Side chain replacements in a minibinder for a DUF4130 protein

The surface this binder covers is a mostly helical patch on a DUF4130 domain-containing protein from Lachnospiraceae. It mixes aromatic and aliphatic side chains with polar and charged ones, including several lysines. The binder is a 66-residue minibinder with two helices joined by a loop.

Target sequence: MKIFTYDDNFYALASCIYTAWEYSLCHKNENIQLQKHLFTQQNMFSEIIYVNTDIKNTKKVIESIKHKLSIQTYRTVYTAFLYYKDTGNDIYNYLRLAFKYGKNINSMSGEEVVMKLLKFQTAVSREIHSYKEFTRFKEVGEDLFLATIEPKHDILAELAYHFKNRMPSLNWIIIDCSRSIALIHPKDGDCYLQTVEKNELEAATKLNDIKTPYSKLWKAFFENVSIKERENVNLQRQHCPLIRRKYMTEFIDE

Starting binder sequence: SELKKQIKKAEREFDQLKRDYDEAAERAAAAGGTGGPTAEQFDLKMDLIEKFWEIEDLEAEYAAEN

Backbone model:
Amino acid sequence: MKIFTYDDNFYALASCIYTAWEYSLCHKNENIQLQKHLFTQQNMFSEIIYVNTDIKNTKKVIESIKHKLSIQTYRTVYTAFLYYKDTGNDIYNYLRLAFKYGKNINSMSGEEVVMKLLKFQTAVSREIHSYKEFTRFKEVGEDLFLATIEPKHDILAELAYHFKNRMPSLNWIIIDCSRSIALIHPKDGDCYLQTVEKNELEAATKLNDIKTPYSKLWKAFFENVSIKERENVNLQRQHCPLIRRKYMTEFIDE
Amino acid sequence: SELKKQIKKAEREFDQLKRDYDEAAERAAAAGGTGGPTAEQFDLKMDLIEKFWEIEDLEAEYAAEN
Repeated sequence: MKIFTYDDNFYALASCIYTAWEYSLCHKNENIQLQKHLFTQQNMFSEIIYVNTDIKNTKKVIESIKHKLSIQTYRTVYTAFLYYKDTGNDIYNYLRLAFKYGKNINSMSGEEVVMKLLKFQTAVSREIHSYKEFTRFKEVGEDLFLATIEPKHDILAELAYHFKNRMPSLNWIIIDCSRSIALIHPKDGDCYLQTVEKNELEAATKLNDIKTPYSKLWKAFFENVSIKERENVNLQRQHCPLIRRKYMTEFIDE
Repeated sequence: SELKKQIKKAEREFDQLKRDYDEAAERAAAAGGTGGPTAEQFDLKMDLIEKFWEIEDLEAEYAAEN
């Protein structure tokens, strides 16, 4: 059995899918599985191959899904990826079947692989919808609003568009306490994701009981840090255009 | 059978795509390319992968019926 492993982000999964597709051309009927690298242990019965993210390969996978199938199929796949368990192998199997059935893949209710993926997509979509409706912000300092959430699925980035449209002229932060990551919206700006340190998380969760760590939150989340750190978390999850990623990379690396 | 005819047709199409891919690779090499696959090579590779999957699926369907 051949196991291809990928880093825990969608771009890495797409690269891993492409590599597995290429491998299948030369290895008829071989058992292929995809798994997140961090949770993969060596064993005697499987060859394990770590797949580095290749942006050209990722682009080709995403473009093939959107162009040859549909934008809706792409959204189904991406949403299922946000599920709290590793769904990469299920997405791999689903896509193989999707290229057989085309745009009608999600209507193939007799296929167990399809029903399993739609179950993941539905669970994630319900949670996204719930947090769009019920996330509550508190003003935690002058011109700064904070919400803390504990979602089951990796849905924080999917809240960005909704809350930016509701509060475009406010500085706000949503912290996913389960994953120690923050979605940050500067006033009149674009959203980005940033890793939250333990002391910053503790400060944010104690705001109701303790008079202001406002300056700590402001410094931590609104002062410029390396844009490279933002790229490692934000761009891969927010579906940022590749042009913007290239520009940001050249700005940092130059 | 109808499936066997479909398999043979898909195999011929795969062989043609493979020739097209090899020719595109030769053109890229002759032009002095060193930066990895061209856009043409990527598109042809994706077509090859899809045709290969079609063949595997038809063969599995044929085996299940016979």

All structures here are computed rather than measured, so every effect on binding is a prediction. Each variant is made from the best design so far, called the incumbent, and compared with it. The first incumbent is the starting design, which has no reliable modelled position on the target.

1. Does F42Q/K45R/W53L strengthen, weaken or preserve binding to the target? The binder's Phe42, Lys45 and Trp53 all lie in its second helix, with no established contacts. Result: Weakens it, by this prediction. The variant also lacks a reliable position. Removing two aromatic rings may leave less surface to bury against the target, but the three replacements cannot be judged separately.

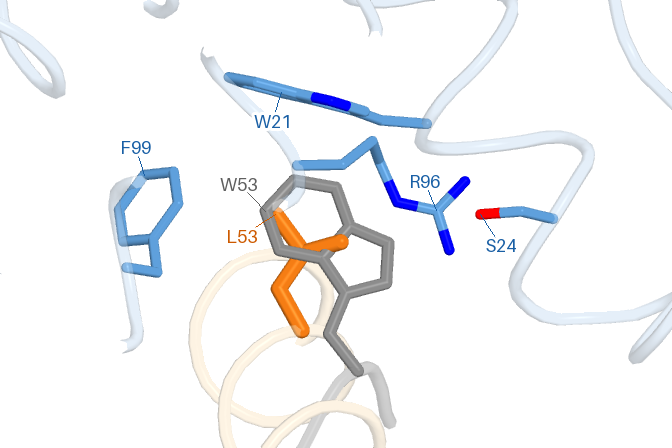
The W53L site, with the old side chain in gray, the new one in orange, and target residues Trp21, Ser24, Arg96 and Phe99 in blue. Throughout, dashed lines are the polar contacts of just the one model drawn; the discussion ignores those that don't recur across predictions.

2. Weaker or stronger: the binder with F42M? A flexible, sulfur-containing chain takes the place of the rigid ring of Phe42, whose partners are unknown. Result: Weaker, as modelled. Met42 cannot be placed against the target with any certainty, so contacts do not explain the drop.

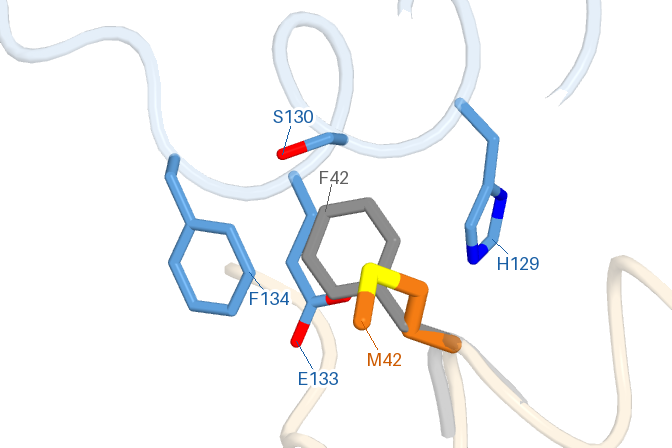
F42M, with the old binder laid onto the new pose, beside target residues His129, Ser130, Glu133 and Phe134.

3. Would the E56T variant be a stronger or a weaker candidate for binding the target? The binder's Glu56 sits late in the second helix and has no assignable partner. Result: Weaker, the prediction suggests. Where the variant docks is unresolved. Threonine removes a negative charge and branches close to the backbone, which suits helices poorly, and either effect could contribute.

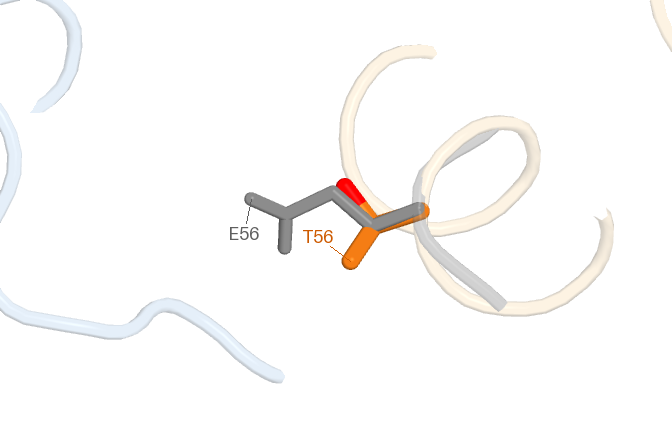
E56T, with the old binder laid onto the new pose and no target residue near enough to draw.

4. Assume W53F were introduced, shrinking the binder's Trp53, with its contacts undefined, to a single ring. Is binding predicted to drop? Result: Yes, it is predicted to drop. No dependable interface emerges. Phenylalanine is still aromatic, so the breadth of tryptophan or its ring NH may be what matters.

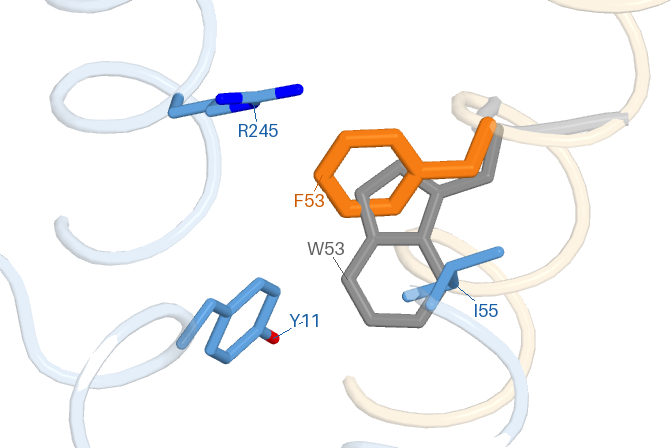
W53F, with the old binder overlaid on the new pose, near target residues Tyr11, Ile55 and Arg245.

5. How does E50D change affinity for the target? The binder's Glu50, midway along the second helix and without a known partner, is shortened by one carbon. Result: It is expected to lower affinity. The binder's placement stays uncertain. The charge is unchanged, so aspartate's shorter reach or poorer fit to a helix is a possible cause.

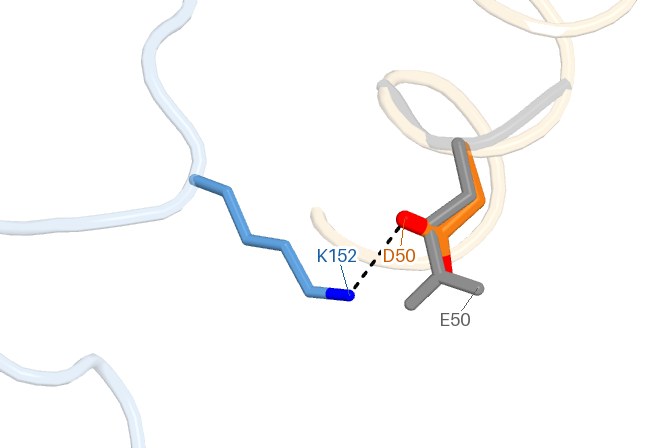
E50D and the target's Lys152, with the old binder laid onto the new pose.

6. Does the D47L/I49V/D57N variant hold onto the target as well as the incumbent? It removes the charges of Asp47 and Asp57 and trims Ile49, all second-helix binder residues with undetermined contacts. Result: No, it is predicted to hold on less well. With no trustworthy interface before or after, the loss cannot be traced to any one replacement.

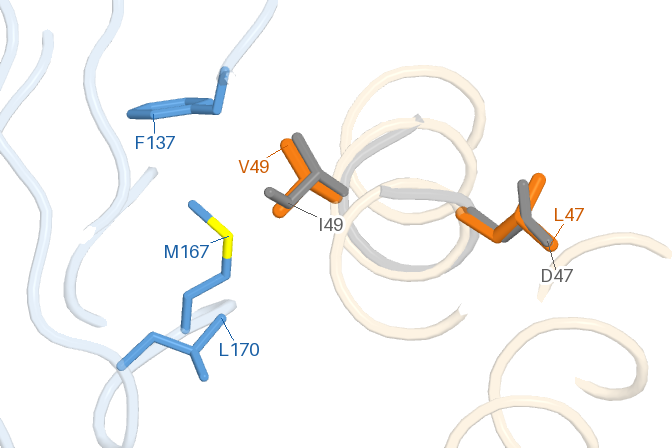
I49V and D47L, with the old binder overlaid on the new pose, near target residues Phe137, Met167 and Leu170.

7. What is the best estimate for F14Y/E50L/W53V: is binding strengthened, weakened or preserved? The binder's Phe14 is in the first helix, Glu50 and Trp53 are in the second, and none has a settled partner. Result: Weakened, by the computed estimate. The variant finds no clear seat on the target. Trading tryptophan for the small, branched valine may be costly, and could mask whatever Tyr14 and Leu50 do.

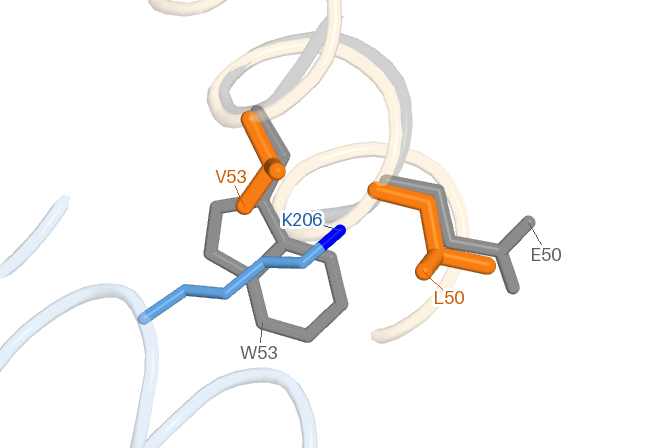
W53V and E50L with the target's Lys206, the old binder laid onto the new pose.

8. Weaker or stronger: the binder with W53L alone? Its Trp53, still without defined contacts, gives way to an aliphatic side chain well suited to helices. Result: Weaker, in the prediction. The docking remains ambiguous. Leucine and phenylalanine have now each fallen short of tryptophan, which suggests that hydrophobicity alone is not enough here.

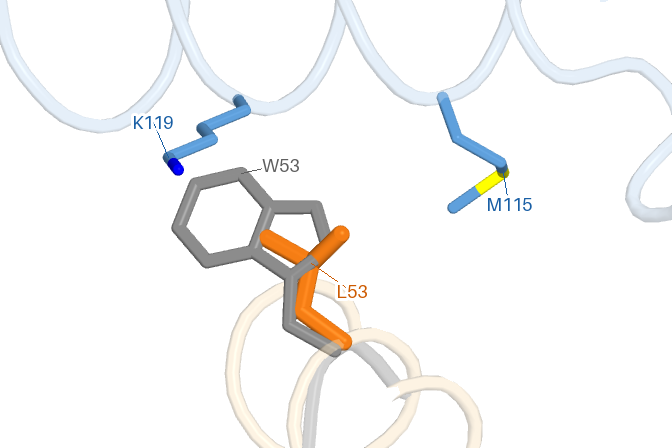
W53L, with the old binder overlaid on the new pose, beside target residues Met115 and Lys119.

9. Would D47P make a stronger or a weaker candidate? The binder's Asp47 lies within the second helix, and what it touches is unknown. Result: Weaker, it seems from the prediction. There are no reliable contacts to inspect. Proline lacks the backbone NH that a helix needs for hydrogen bonding, so it may kink or loosen this one. The starting design remains the incumbent.

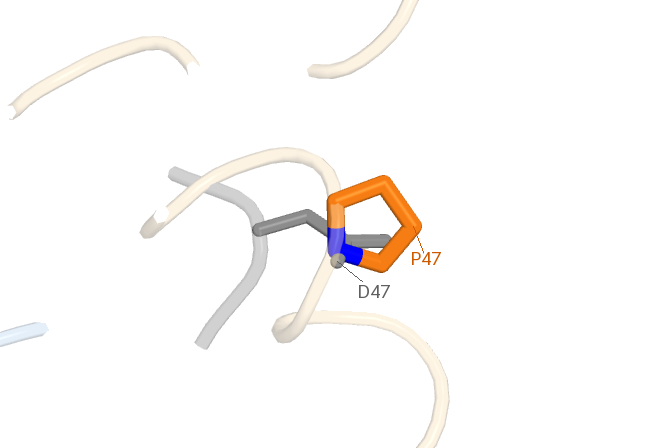
D47P, with the old binder laid onto the new pose and no target residue within drawing distance.

10. Assume E50F were introduced, putting an aromatic ring in place of the binder's acidic Glu50, which has no known contacts. Is binding predicted to drop? Result: No, it is predicted to rise greatly. The binder now takes a well-defined position, with Phe50 resting against the target's Lys68 and Phe99. A ring can lie against both another ring and the hydrocarbon stem of a lysine, which probably anchors the helix as neither glutamate nor aspartate does. E50F is carried forward in the new incumbent.

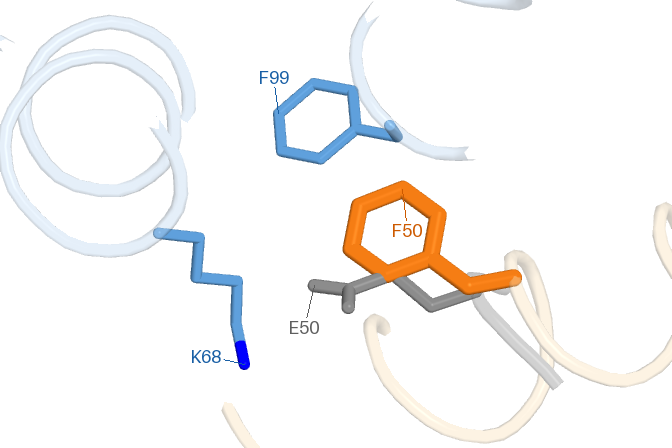
E50F with target residues Lys68 and Phe99.

11. How does D57Y change affinity for the target? In the incumbent, Asp57 of the second helix forms a salt bridge with the target's Arg96. Result: It lowers predicted affinity sharply. The binder loses its defined position. Tyrosine cannot offer the arginine a negative charge, and its bulk may also be hard to accommodate. Asp57 stays.

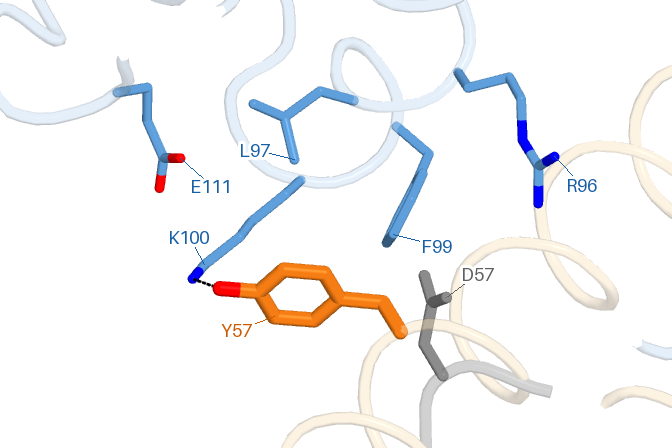
D57Y among target residues Arg96, Leu97, Phe99, Lys100 and Glu111.

12. With Phe50 in place, does the F42M variant still hold onto the target as well as before? The binder's Phe42 now lies against the target's Tyr18, Lys56 and Lys60. Result: Yes, and it is predicted to hold on far better. Met42 keeps those partners and adds the target's Asn57. Elsewhere, binder Trp53 meets target Phe99 but loses its hydrogen bond to target Ser24, and binder Asp57 comes against target Lys100. The binder also gives up Phe14's contact with target Leu25 and Asp47's salt bridge with target Lys68. Flexible methionine may let the whole helix settle differently. The same replacement ranks worse in the starting design, so its benefit appears to depend on Phe50. F42M joins the incumbent.

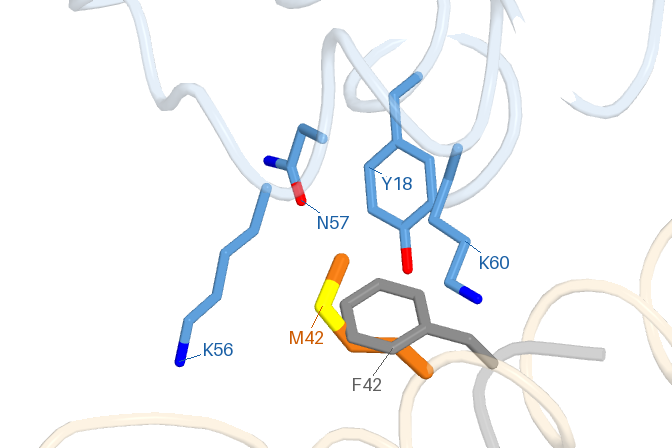
F42M with target residues Tyr18, Lys56, Asn57 and Lys60.

13. In this incumbent, does W53L strengthen, weaken or preserve binding? The binder's Trp53 nestles against the target's Trp21, Arg96 and Phe99. Result: Weakens it greatly, by this prediction. The variant can no longer be placed reliably. Leucine is probably too small to span two aromatic rings and an arginine as the flat indole does. Trp53 is retained.

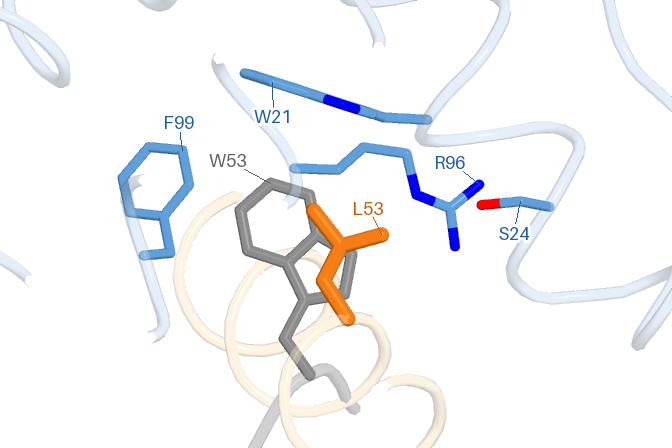
W53L with target residues Trp21, Ser24, Arg96 and Phe99.

14. Weaker or stronger: the binder with G33Y/L48M/I49F? Its loop residue Gly33 has no lasting contact with the target. On its second helix, Leu48 only grazes target Leu25, while Ile49 touches target Trp21 and Leu25. Result: Stronger, as modelled. Phe49 keeps the isoleucine's partners and also reaches the target's Tyr18 and Glu22. Met48 settles against target Leu25, while Tyr33 finds no regular partner. In addition, binder Phe14 returns to target Leu25, and binder Gly35 gains a backbone hydrogen bond with target Lys56. Fuller packing along the target helix is a plausible reason, though no single replacement can be credited. All three are carried forward.

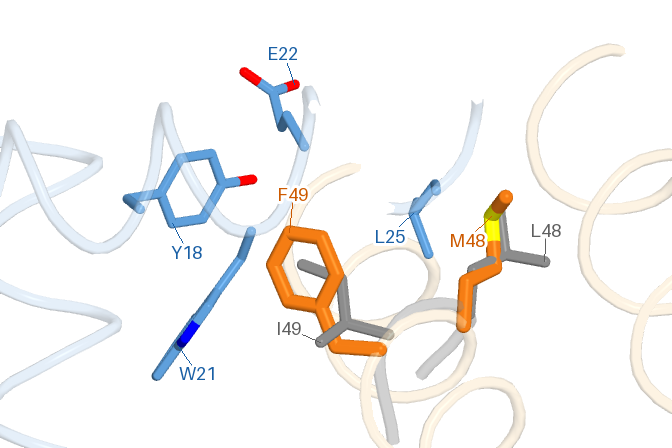
I49F and L48M with target residues Tyr18, Trp21, Glu22 and Leu25.

15. Would the F49M/F50E/W53F variant be a stronger or a weaker candidate? Binder Phe49 covers target Tyr18, Trp21, Glu22 and Leu25, and binder Phe50 meets target Lys68 and Phe99. Binder Trp53 lies against target Trp21, Arg96 and Phe99, with a backbone hydrogen bond to Arg96. Result: Much weaker, the prediction suggests. The defined interface disappears. Losing two rings, shrinking a third and returning a charge to position 50 probably dismantles its aromatic centre, although each replacement's share is unknown. The incumbent stands.

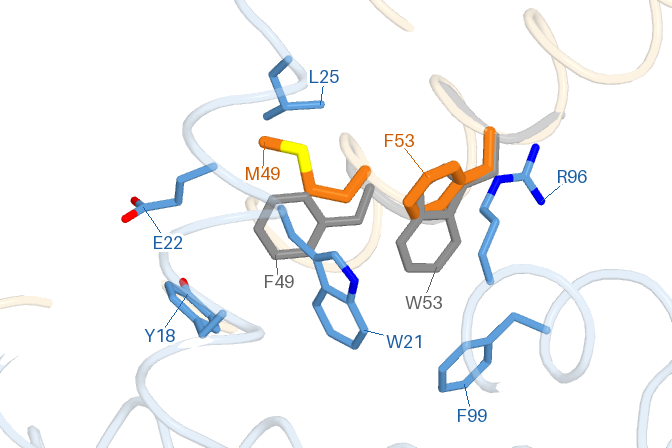
W53F and F49M, with the variant laid onto the earlier design's pose, among target residues Tyr18, Trp21, Glu22, Leu25, Arg96 and Phe99.

16. Assume R12K/A31S/F52N were introduced. Arg12 and Ala31, in the binder's first helix, make no consistent target contact, while Phe52 in the second leans on the target's Ser24 and Leu25. Is binding predicted to drop? Result: No, it is predicted to stay about level. Asn52 still touches target Leu25 but not Ser24, and binder Tyr33 gains a hydrogen bond to target Lys56. The ring at position 52 may be dispensable, or the new bond may offset its loss. These replacements are not kept.

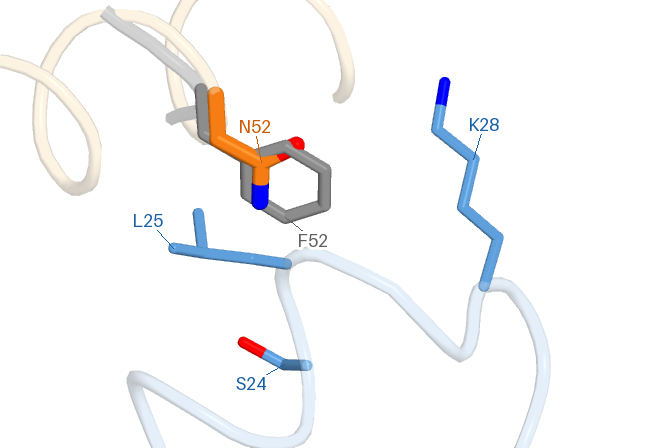
F52N with target residues Ser24, Leu25 and Lys28.

The best design overall is variant 14, which carries G33Y/F42M/L48M/I49F/E50F relative to the start. It ranks far above the starting design and has a well-defined predicted interface.

Final binder sequence: SELKKQIKKAEREFDQLKRDYDEAAERAAAAGYTGGPTAEQMDLKMDMFFKFWEIEDLEAEYAAEN

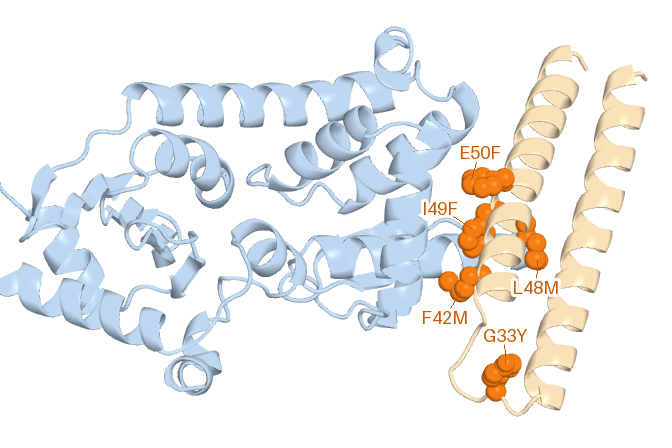
The whole final complex, with the target in pale blue, the binder in pale orange, and side chains that differ from the start as orange spheres.

What does this target want from a binder? The predictions favor a helix with an aromatic centre: tryptophan at binder position 53 against target Trp21, Arg96 and Phe99, and phenylalanine at 50 against target Lys68 and Phe99. Once Phe50 is present, they favor methionine at 42, beside target Tyr18, Lys56, Asn57 and Lys60. The binder's Met46, Met48, Phe49 and Phe14 extend the hydrophobic face across target Tyr18, Trp21 and Leu25, though Met48 and Phe49 are supported only as a group with Tyr33.

Around that centre, the modelled interface pairs opposite charges. The binder's Asp57 and Glu56 meet target Arg96, its Asp43 meets target Lys60, its Glu59 meets target Lys28, and its Lys45 meets target Glu22. Of these, only Asp57 is tested within a defined interface. Gly35 and Pro37 in the binder's loop add backbone hydrogen bonds with target Lys56, while binder positions 12, 31 and 52 appear to tolerate the combined change tried. The predictions argue against a smaller side chain at binder position 53, an acidic one at 50, giving up the acids at 56 and 57, and a proline at 47 inside the binding helix.